The target is an archaeal translation initiation factor 5A, or possibly one domain of it. Its binding site lies mostly on strands, where hydrophobic side chains sit beside polar ones, with loops supplying the rest. The binder is a nanobody (VHH). All structures and binding effects described here are computed predictions, not experimental findings.

Target sequence: MSQEQVEAKHFKKGSYIMIDEVPCRVVDNAKSAPGKHGHLKCKIEAIGIIDNKKRMIMKPGPAKIPSPIVDKRVGQVVSISGDTAQLMDMTTYELFETQIPDEFKSAVQEGKEVDYWVIATVKAIMGVR

Starting nanobody: EVQLAESGGGLVEPGGSLRLSCAASGRISKVNLMGWGRQAPGKQRELVATITSGGVTNYVDSVKGRFTISRDNAKNTVYLQMNSLKPEDTAVYYCNAIAKLYSGKLVTSWGQGTQVTVSS

This is the structural model for those sequences.
């Protein structure tokens, strides 16, 4: 399963949430008095896991929102071409390419192991070992 | 496209040593990564050690301090010095290489394997 449907009221800080098809980590879920239609309103603030952009949505508490499943893996850097790294998964030995985040550009080097996440359909470097 | 030739396996007593070697050949411009995997009976193949063309090494925890990987870039040859061998090290050891072909494409290749048996 790559994601599950979660009611807006159940997202907590640190939960994963899809906003406009972008995987995000929740940073706040402020609940407010019901509007004129009687449902608790949830103001969910989240930051894109990959792009680091802040997002905010307002939903009734029972509204269902996709929550992505994060698969955490280890890869080894095989080569680097510009801003792109070619990685090998250390369990499956699959080769793939991904962008090197700016914060890791000095640390990502041939032979280094990296932590990467599979989120929805995206593979993203999250740490360098 | 890439040919790998392993050697050096055999039967050894616990505590003994073996040295594996593997030469890569073919229509390749660079061998970016060489390494060794192993597969014990009834188990999945696991990575043991890797070494980059620049000499950066990685090991699985179970072999750290006992196994040493090295390479001779001029011969496109990788070595695995295996010391303090244990029965748990019994497996078929496979040479691995990730090479850039003249086309620029990266490919992964595995050898045919060499048997290592550690028993009293």
């Amino acid at each position: 399963m790559s994601q599950e449907q979660v009611e807006a009221k159940h997202f907590k800080k640190g939960s994963y949430i899809m906003i406009d098809e972008v995987p995000c980590r929740v940073v706040d879920n402020a609940k407010s008095a019901p509007g004129k239609h009687g449902h608790l309103k949830c103001k969910i603030e989240a930051i894109g896991i990959i792009d680091n952009k802040k997002r905010m949505i307002m939903k009734p508490g029972p509204a269902k929102i996709p929550s992505p499943i994060v698969d955490k893996r280890v890869g080894q850097v095989v080569s680097i071409s510009g801003d792109t790294a070619q990685l090998m998964d250390m369990t499956t030995y699959e080769l793939f390419e991904t962008q090197i985040p700016d914060e890791f550009k000095s640390a990502v080097q041939e032979g280094k192991e990296v932590d990467y996440w599979v989120i929805a359909t995206v593979k993203a470097i999250m740490g360098v070992r | 496209e890439v040919q790998l030739a392993e050697s050096g396996g055999g039967l050894v007593e616990p505590g003994g040593s073996l040295r594996l070697s593997c030469a890569a050949s073919g229509r390749i411009s660079k061998v970016n990564l060489m390494g060794w995997g192993r597969q014990a009976p009834g188990k999945q193949r696991e990575l043991v050690a890797t070494i980059t063309s620049g000499g950066v090494t990685n090991y699985v925890d179970s072999v750290k301090g006992r196994f040493t990987i090295s390479r001779d870039n001029a011969k496109n040859t990788v070595y695995l010095q295996m010391n303090s061998l244990k029965p748990e090290d019994t497996a078929v050891y496979y040479c691995n290489a990730i090479a850039k072909l003249y086309s620029g494409k990266l490919v992964t290749s595995w050898g045919q394997g060499t048997q290592v048996t550690v028993s009293s």

Numbering runs sequentially along each chain and follows no antibody scheme. Each variant is made from, and compared with, the working design, meaning the best one so far.

Q: The binder's Leu106, in CDR3, rests against target Gln86. Will Leu106Thr let the binder engage the target more strongly?

A: No, it is predicted to bind about as strongly, so leucine stays. The smaller threonine still reaches Gln86, which may be enough here. Elsewhere, target Glu110 loses its salt bridge to binder Lys30 and gains contact with binder Thr52.

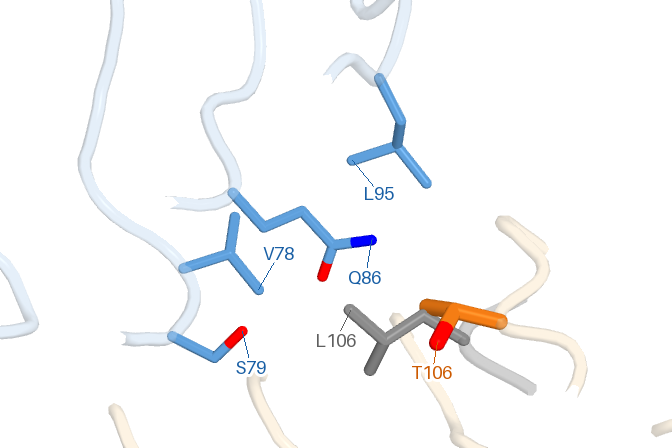
Leu106Thr, with the old side chain gray, the new one orange, and target Val78, Ser79, Gln86 and Leu95 blue. These views use one predicted model apiece and draw its polar contacts as dashes; the text counts only contacts that most of the models share.

Q: The binder's Ile98, in CDR3, sits on a hydrophobic patch formed by target Val78, Met88 and Leu95. Briefly: Ile98Phe and binding?

A: No clear effect is predicted, and the change is dropped. The ring keeps Met88 and Leu95 but loses Val78, which binder Leu33 picks up. Binder Thr52 gains target Glu110, while binder Asn58 leaves target Glu113. These exchanges may cancel out.

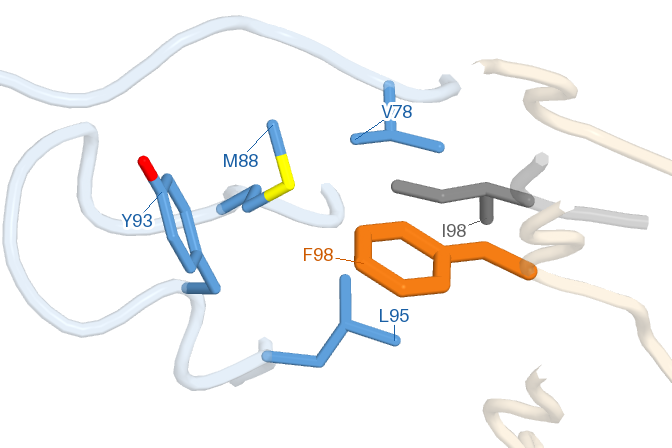
Ile98Phe beside target Val78, Met88, Tyr93 and Leu95.

Q: The binder's Thr52, in CDR2, only grazes target Glu110 and Gly111. Could Thr52Val weaken the interaction?

A: Unlikely; it is predicted to strengthen it, and this variant becomes the working design. Valine settles against both residues. It has nearly the shape of threonine, with a methyl replacing the hydroxyl, and probably fits better against the glycine and the nonpolar part of the glutamate.

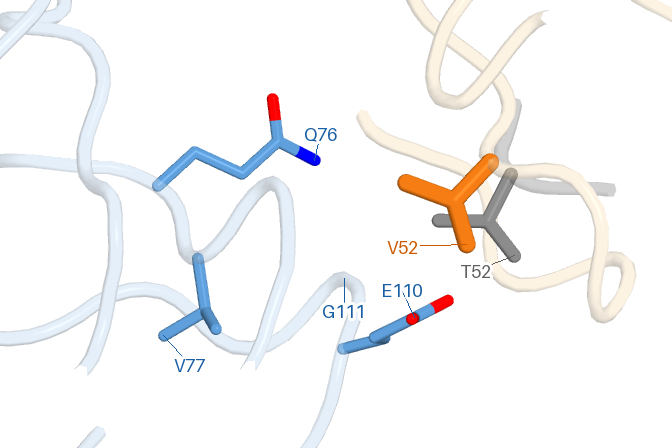
Thr52Val beside target Gln76, Val77, Glu110 and Gly111.

Q: The binder's Leu33, in CDR1, lightly brushes target Gln76, Val78 and Met88. Will Leu33Gly give a stronger hold?

A: No, predicted binding is far weaker, and no reliable bound arrangement emerges. Such light contacts hardly explain so large a loss. Glycine may leave a cavity over the hydrophobic patch or make CDR1 too flexible.

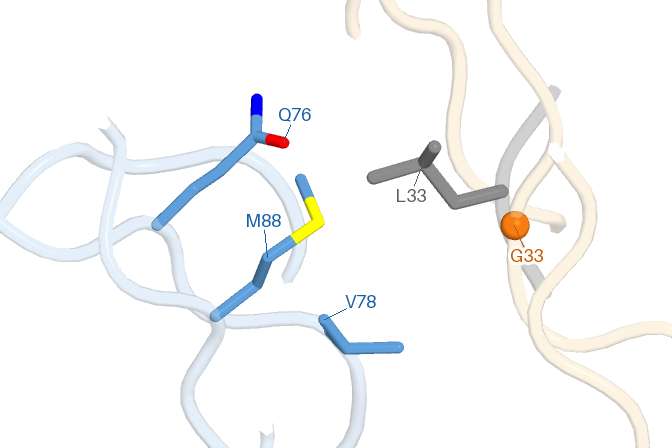
Leu33Gly with target Gln76, Val78 and Met88.

Q: The binder's Thr50, in CDR2, hydrogen-bonds to target Gln76. Briefly: Thr50Ser and binding?

A: The change is predicted to impair it. Serine scarcely reaches Gln76, and binder Asn58 also loses its hydrogen bond to that residue. Since serine retains a hydroxyl, threonine's methyl may be what holds that group in a useful orientation.

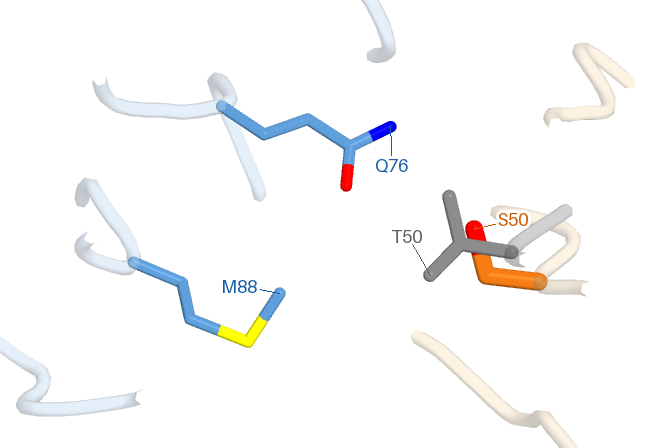
Thr50Ser with target Gln76 and Met88.

Q: Binder Leu33 skims target Gln76, Val78 and Met88, and binder Val52 lies against target Glu110 and Gly111. Binder Asn58, in CDR2, hydrogen-bonds to target Gln76 and Glu113 and leans on the latter. Could Leu33Gly/Val52Ile/Asn58Met weaken the interaction?

A: Yes, it is predicted to weaken it greatly, and the binder cannot be placed with confidence. Leu33Gly was very damaging alone and could account for this. Methionine also lacks asparagine's hydrogen-bonding amide, but its own effect cannot be separated.

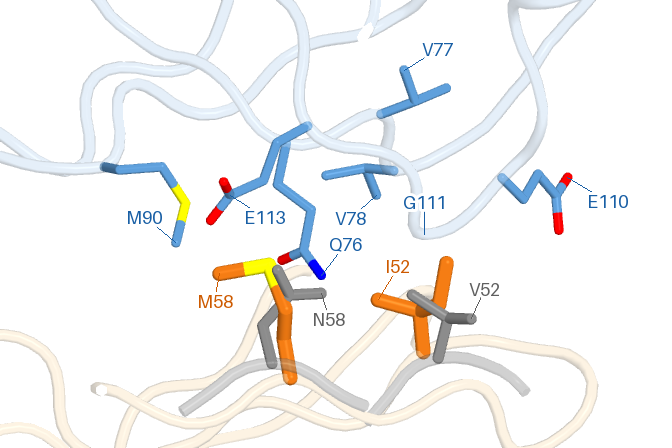
Val52Ile and Asn58Met among target residues including Gln76, Glu110, Gly111 and Glu113.

Q: Binder Leu106 contacts target Gln86. Will Leu106Tyr make the binder engage more strongly?

A: No, it is expected to bind less strongly. Tyrosine keeps the Gln86 contact and binder Leu33 gains target Met88, while binder Asn58 loses its hydrogen bond to target Gln76. The larger side chain may shift the binder, though the contacts give no clear cause.

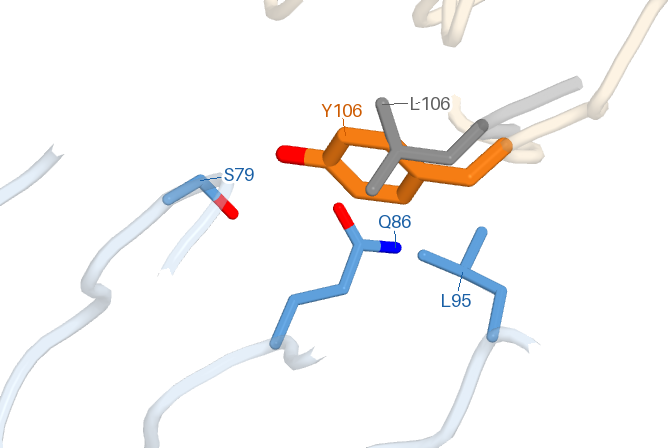
Leu106Tyr beside target Ser79, Gln86 and Leu95.

Q: Glutamine would put an amide where binder Leu106 meets target Gln86. Briefly: Leu106Gln and binding?

A: Modelled binding is impaired, and the complex has no dependable geometry. Two glutamines can hydrogen-bond in principle, but a flexible polar side chain may not repay the cost of shedding water here.

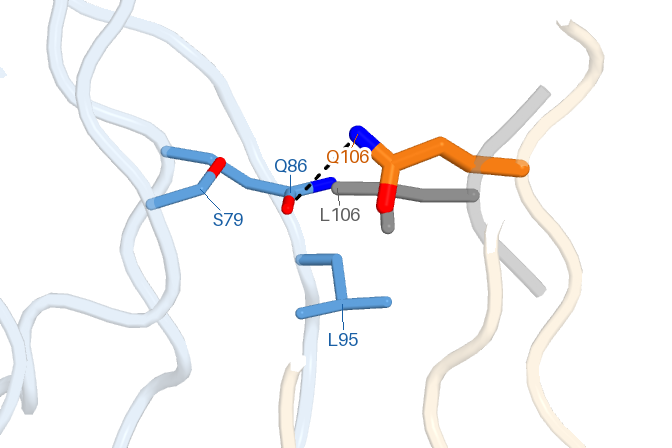
Leu106Gln with target Ser79, Gln86 and Leu95.

Q: Binder Val52 fits against target Glu110 and Gly111. Could Val52Ile on its own weaken the interaction?

A: Yes, weaker binding is predicted. Isoleucine touches the same residues, but the hydrogen bond from binder Asn58 to target Gln76 disappears. The extra carbon finds no new partner and may crowd a spot that valine already fills.

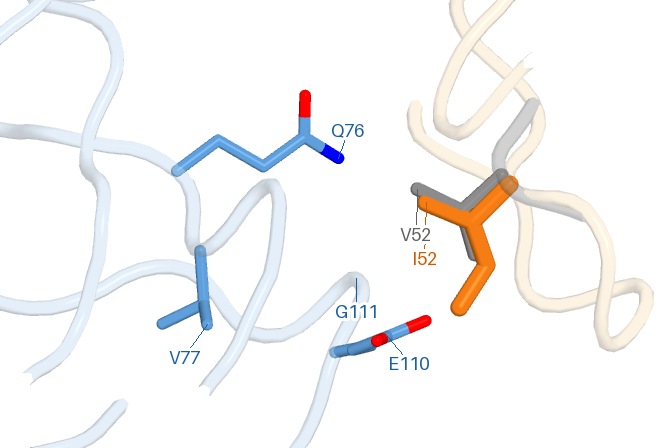
Val52Ile near target Gln76, Val77, Glu110 and Gly111.

Q: The binder's Val56, in CDR2, covers target Gly111. Will Val56Lys let the binder hold on more strongly?

A: No, computed binding is weaker, with no trustworthy placement on the target. Although target Glu110 offers an opposite charge nearby, a long, charged side chain may sit poorly against the glycine, and target Lys112 could repel it.

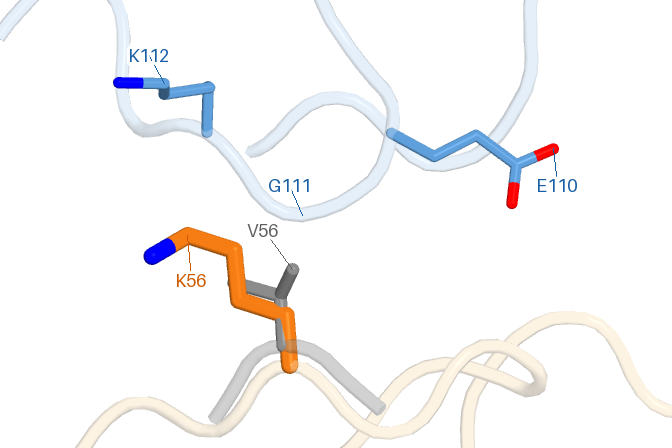
Val56Lys near target Glu110, Gly111 and Lys112.

Q: The binder's Thr108, in CDR3, makes only glancing contact with target Leu95. Briefly: Thr108Phe and binding?

A: Essentially no effect is predicted, so threonine stays. The ring lies against target Met88, Tyr93 and Leu95, a chemically reasonable match. The contacts do not explain why this added coverage brings no gain.

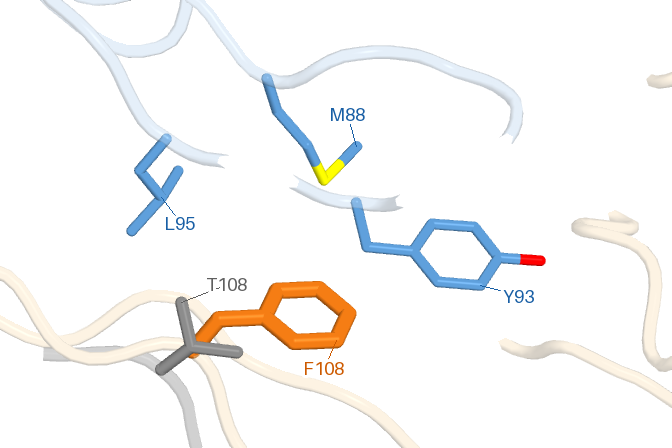
Thr108Phe beside target Met88, Tyr93 and Leu95.

Q: In the binder's CDR2, Thr50 hydrogen-bonds to target Gln76, Val52 rests on target Glu110 and Gly111, and Ser53 just reaches Glu110. Could Thr50Ala/Val52Leu/Ser53Thr weaken the interaction?

A: Yes, a large loss is predicted, and the bound arrangement becomes uncertain. Alanine removes the hydroxyl that serves Gln76, and leucine may be too bulky at position 52. Both ideas fit the earlier variants, but no single change can be blamed.

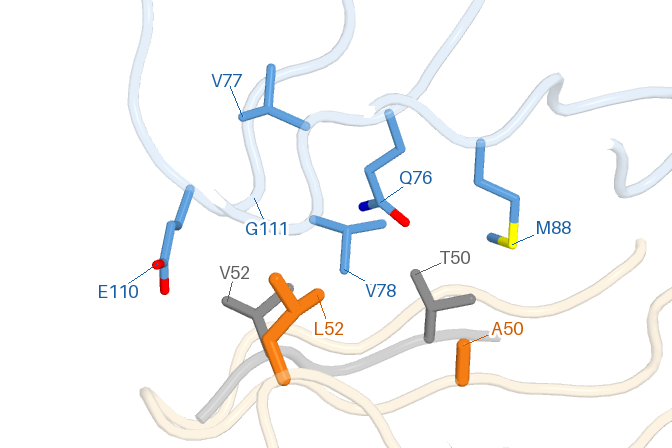
Thr50Ala and Val52Leu among target residues including Gln76, Met88, Glu110 and Gly111.

Q: Isoleucine would move the branch point of binder Leu106, which touches target Gln86. Will Leu106Ile strengthen engagement?

A: No, it is predicted to weaken it, leaving no convincing model of the complex. Branching next to the backbone is not a sufficient explanation, because threonine shares that feature and was tolerated in the starting design. The cause remains unclear.

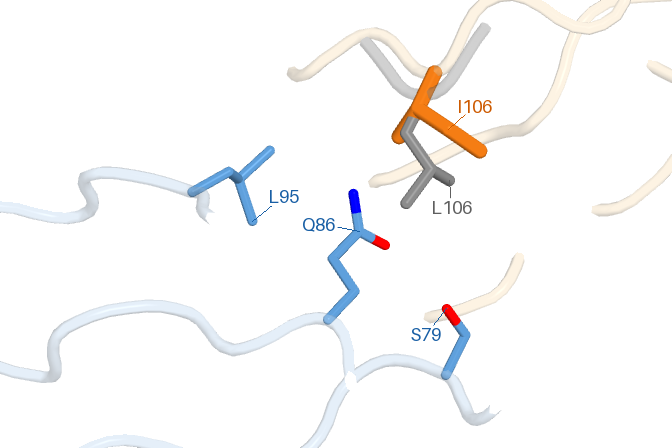
Leu106Ile near target Ser79, Gln86 and Leu95.

Q: Binder Ile98 contacts target Val78, Met88 and Leu95. Briefly: Ile98Val and binding?

A: Predicted binding improves greatly, and Ile98Val joins Thr52Val in the working design. Valine keeps Val78 and Leu95, while binder Leu33 takes over Met88. Binder Asn58 trades its hydrogen bond with target Gln76 for one to the backbone of target Gly111, so losing the Gln76 bond is not always costly. The shorter side chain may let the surrounding loops seat better.

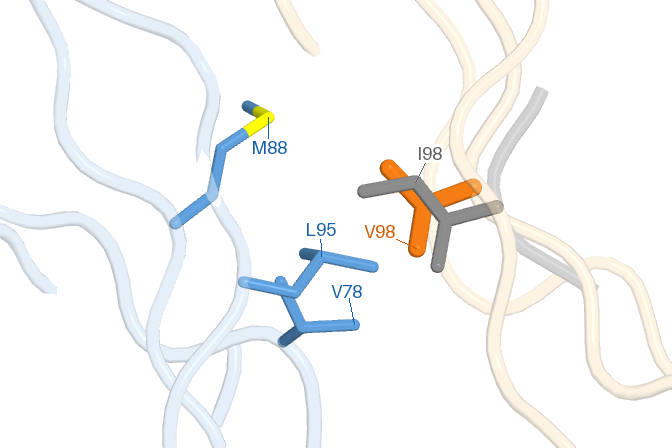
Ile98Val with target Val78, Met88 and Leu95.

Q: Binder Val56 still lies over target Gly111. Could Val56Thr weaken the interaction?

A: Unlikely; binding is expected to stay similar, and valine is retained. Threonine preserves the Gly111 contact, suggesting that this position accepts some polarity.

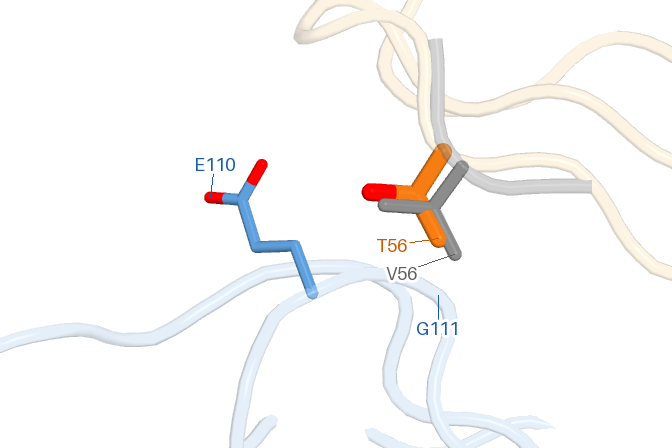
Val56Thr beside target Glu110 and Gly111.

Q: In the binder's CDR3, Tyr102 has no consistent target contact, Leu106 meets target Gln86, and Thr108 grazes target Tyr93 and Leu95. Will Tyr102Phe/Leu106Phe/Thr108Asn let the binder engage more strongly?

A: Yes, stronger binding is predicted, and all three changes enter the working design. Phe106 spans target Ser79 and Gln86, while Asn108 hydrogen-bonds to the Tyr93 backbone and rests on Leu95. Phe102 still has no lasting partner. Binder Leu33 gains target Val78 and binder Leu47 gains target Met88, though binder Arg45 loses a backbone hydrogen bond with Tyr93. The broader ring and the new amide are plausible contributors, but none of the changes is tested alone.

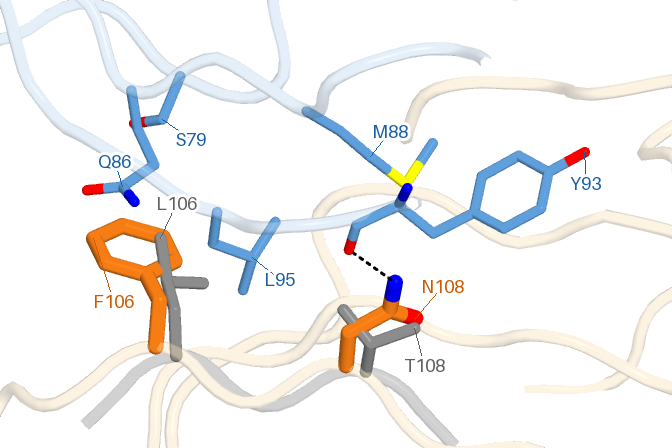
Leu106Phe and Thr108Asn with target Ser79, Gln86, Met88, Tyr93 and Leu95.

Q: Histidine would place a ring where binder Val56 touches target Gly111. Briefly: Val56His and binding?

A: No appreciable effect is computed, and the working design stands. Histidine maintains the Gly111 contact, and binder Leu33 gains contact with target Gln76. There seems to be room for a ring, but little reward.

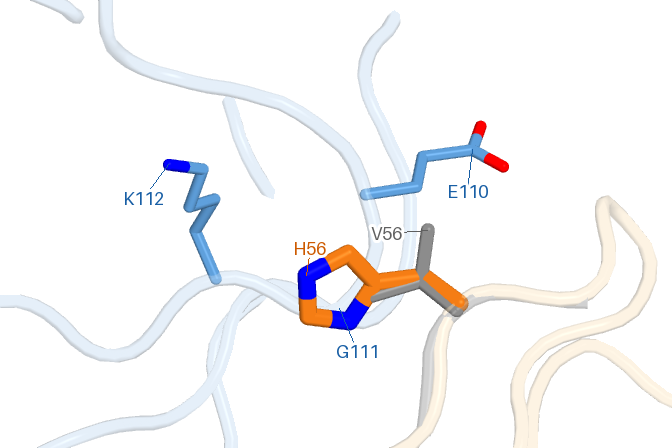
Val56His near target Glu110, Gly111 and Lys112.

The best design overall carries Thr52Val/Ile98Val/Tyr102Phe/Leu106Phe/Thr108Asn. It is predicted to bind far better than the starting nanobody, with moderate confidence in the modelled interface.

Final nanobody: EVQLAESGGGLVEPGGSLRLSCAASGRISKVNLMGWGRQAPGKQRELVATIVSGGVTNYVDSVKGRFTISRDNAKNTVYLQMNSLKPEDTAVYYCNAVAKLFSGKFVNSWGQGTQVTVSS

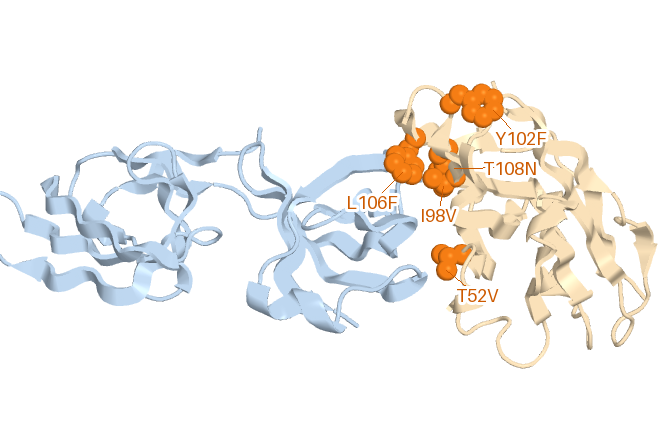
The whole final complex, with the target pale blue, the binder pale orange and the side chains that differ from the start as orange spheres.

The predictions favor well-fitted hydrophobic cover over target Val78, Met88, Met90, Tyr93 and Leu95. Binder Leu33 and Val98 supply it together with framework Leu47 and Trp110, while binder Asn32 also touches Val78 and Leu47 makes a backbone hydrogen bond with Tyr93. Valine is preferred to isoleucine at position 98, and phenylalanine brings no gain at 98 or 108.

In the binder's CDR2, they favor threonine at 50 to hydrogen-bond with target Gln76 and a compact, nonpolar valine at 52 against target Glu110 and Gly111. Asn58 bonds to the Gly111 backbone, though it is never varied alone. Position 56 accepts valine, threonine or histidine. In CDR3, Phe106 against target Ser79 and Gln86 and Asn108 at the target's Tyr93 backbone are favored as a set with Phe102.

The binder residues to avoid, on these predictions, are glycine at 33, serine at 50, isoleucine at 52, lysine at 56, and tyrosine, glutamine or isoleucine at 106. Close fit and well-placed hydrogen bonds appear to serve this target better than added bulk alone.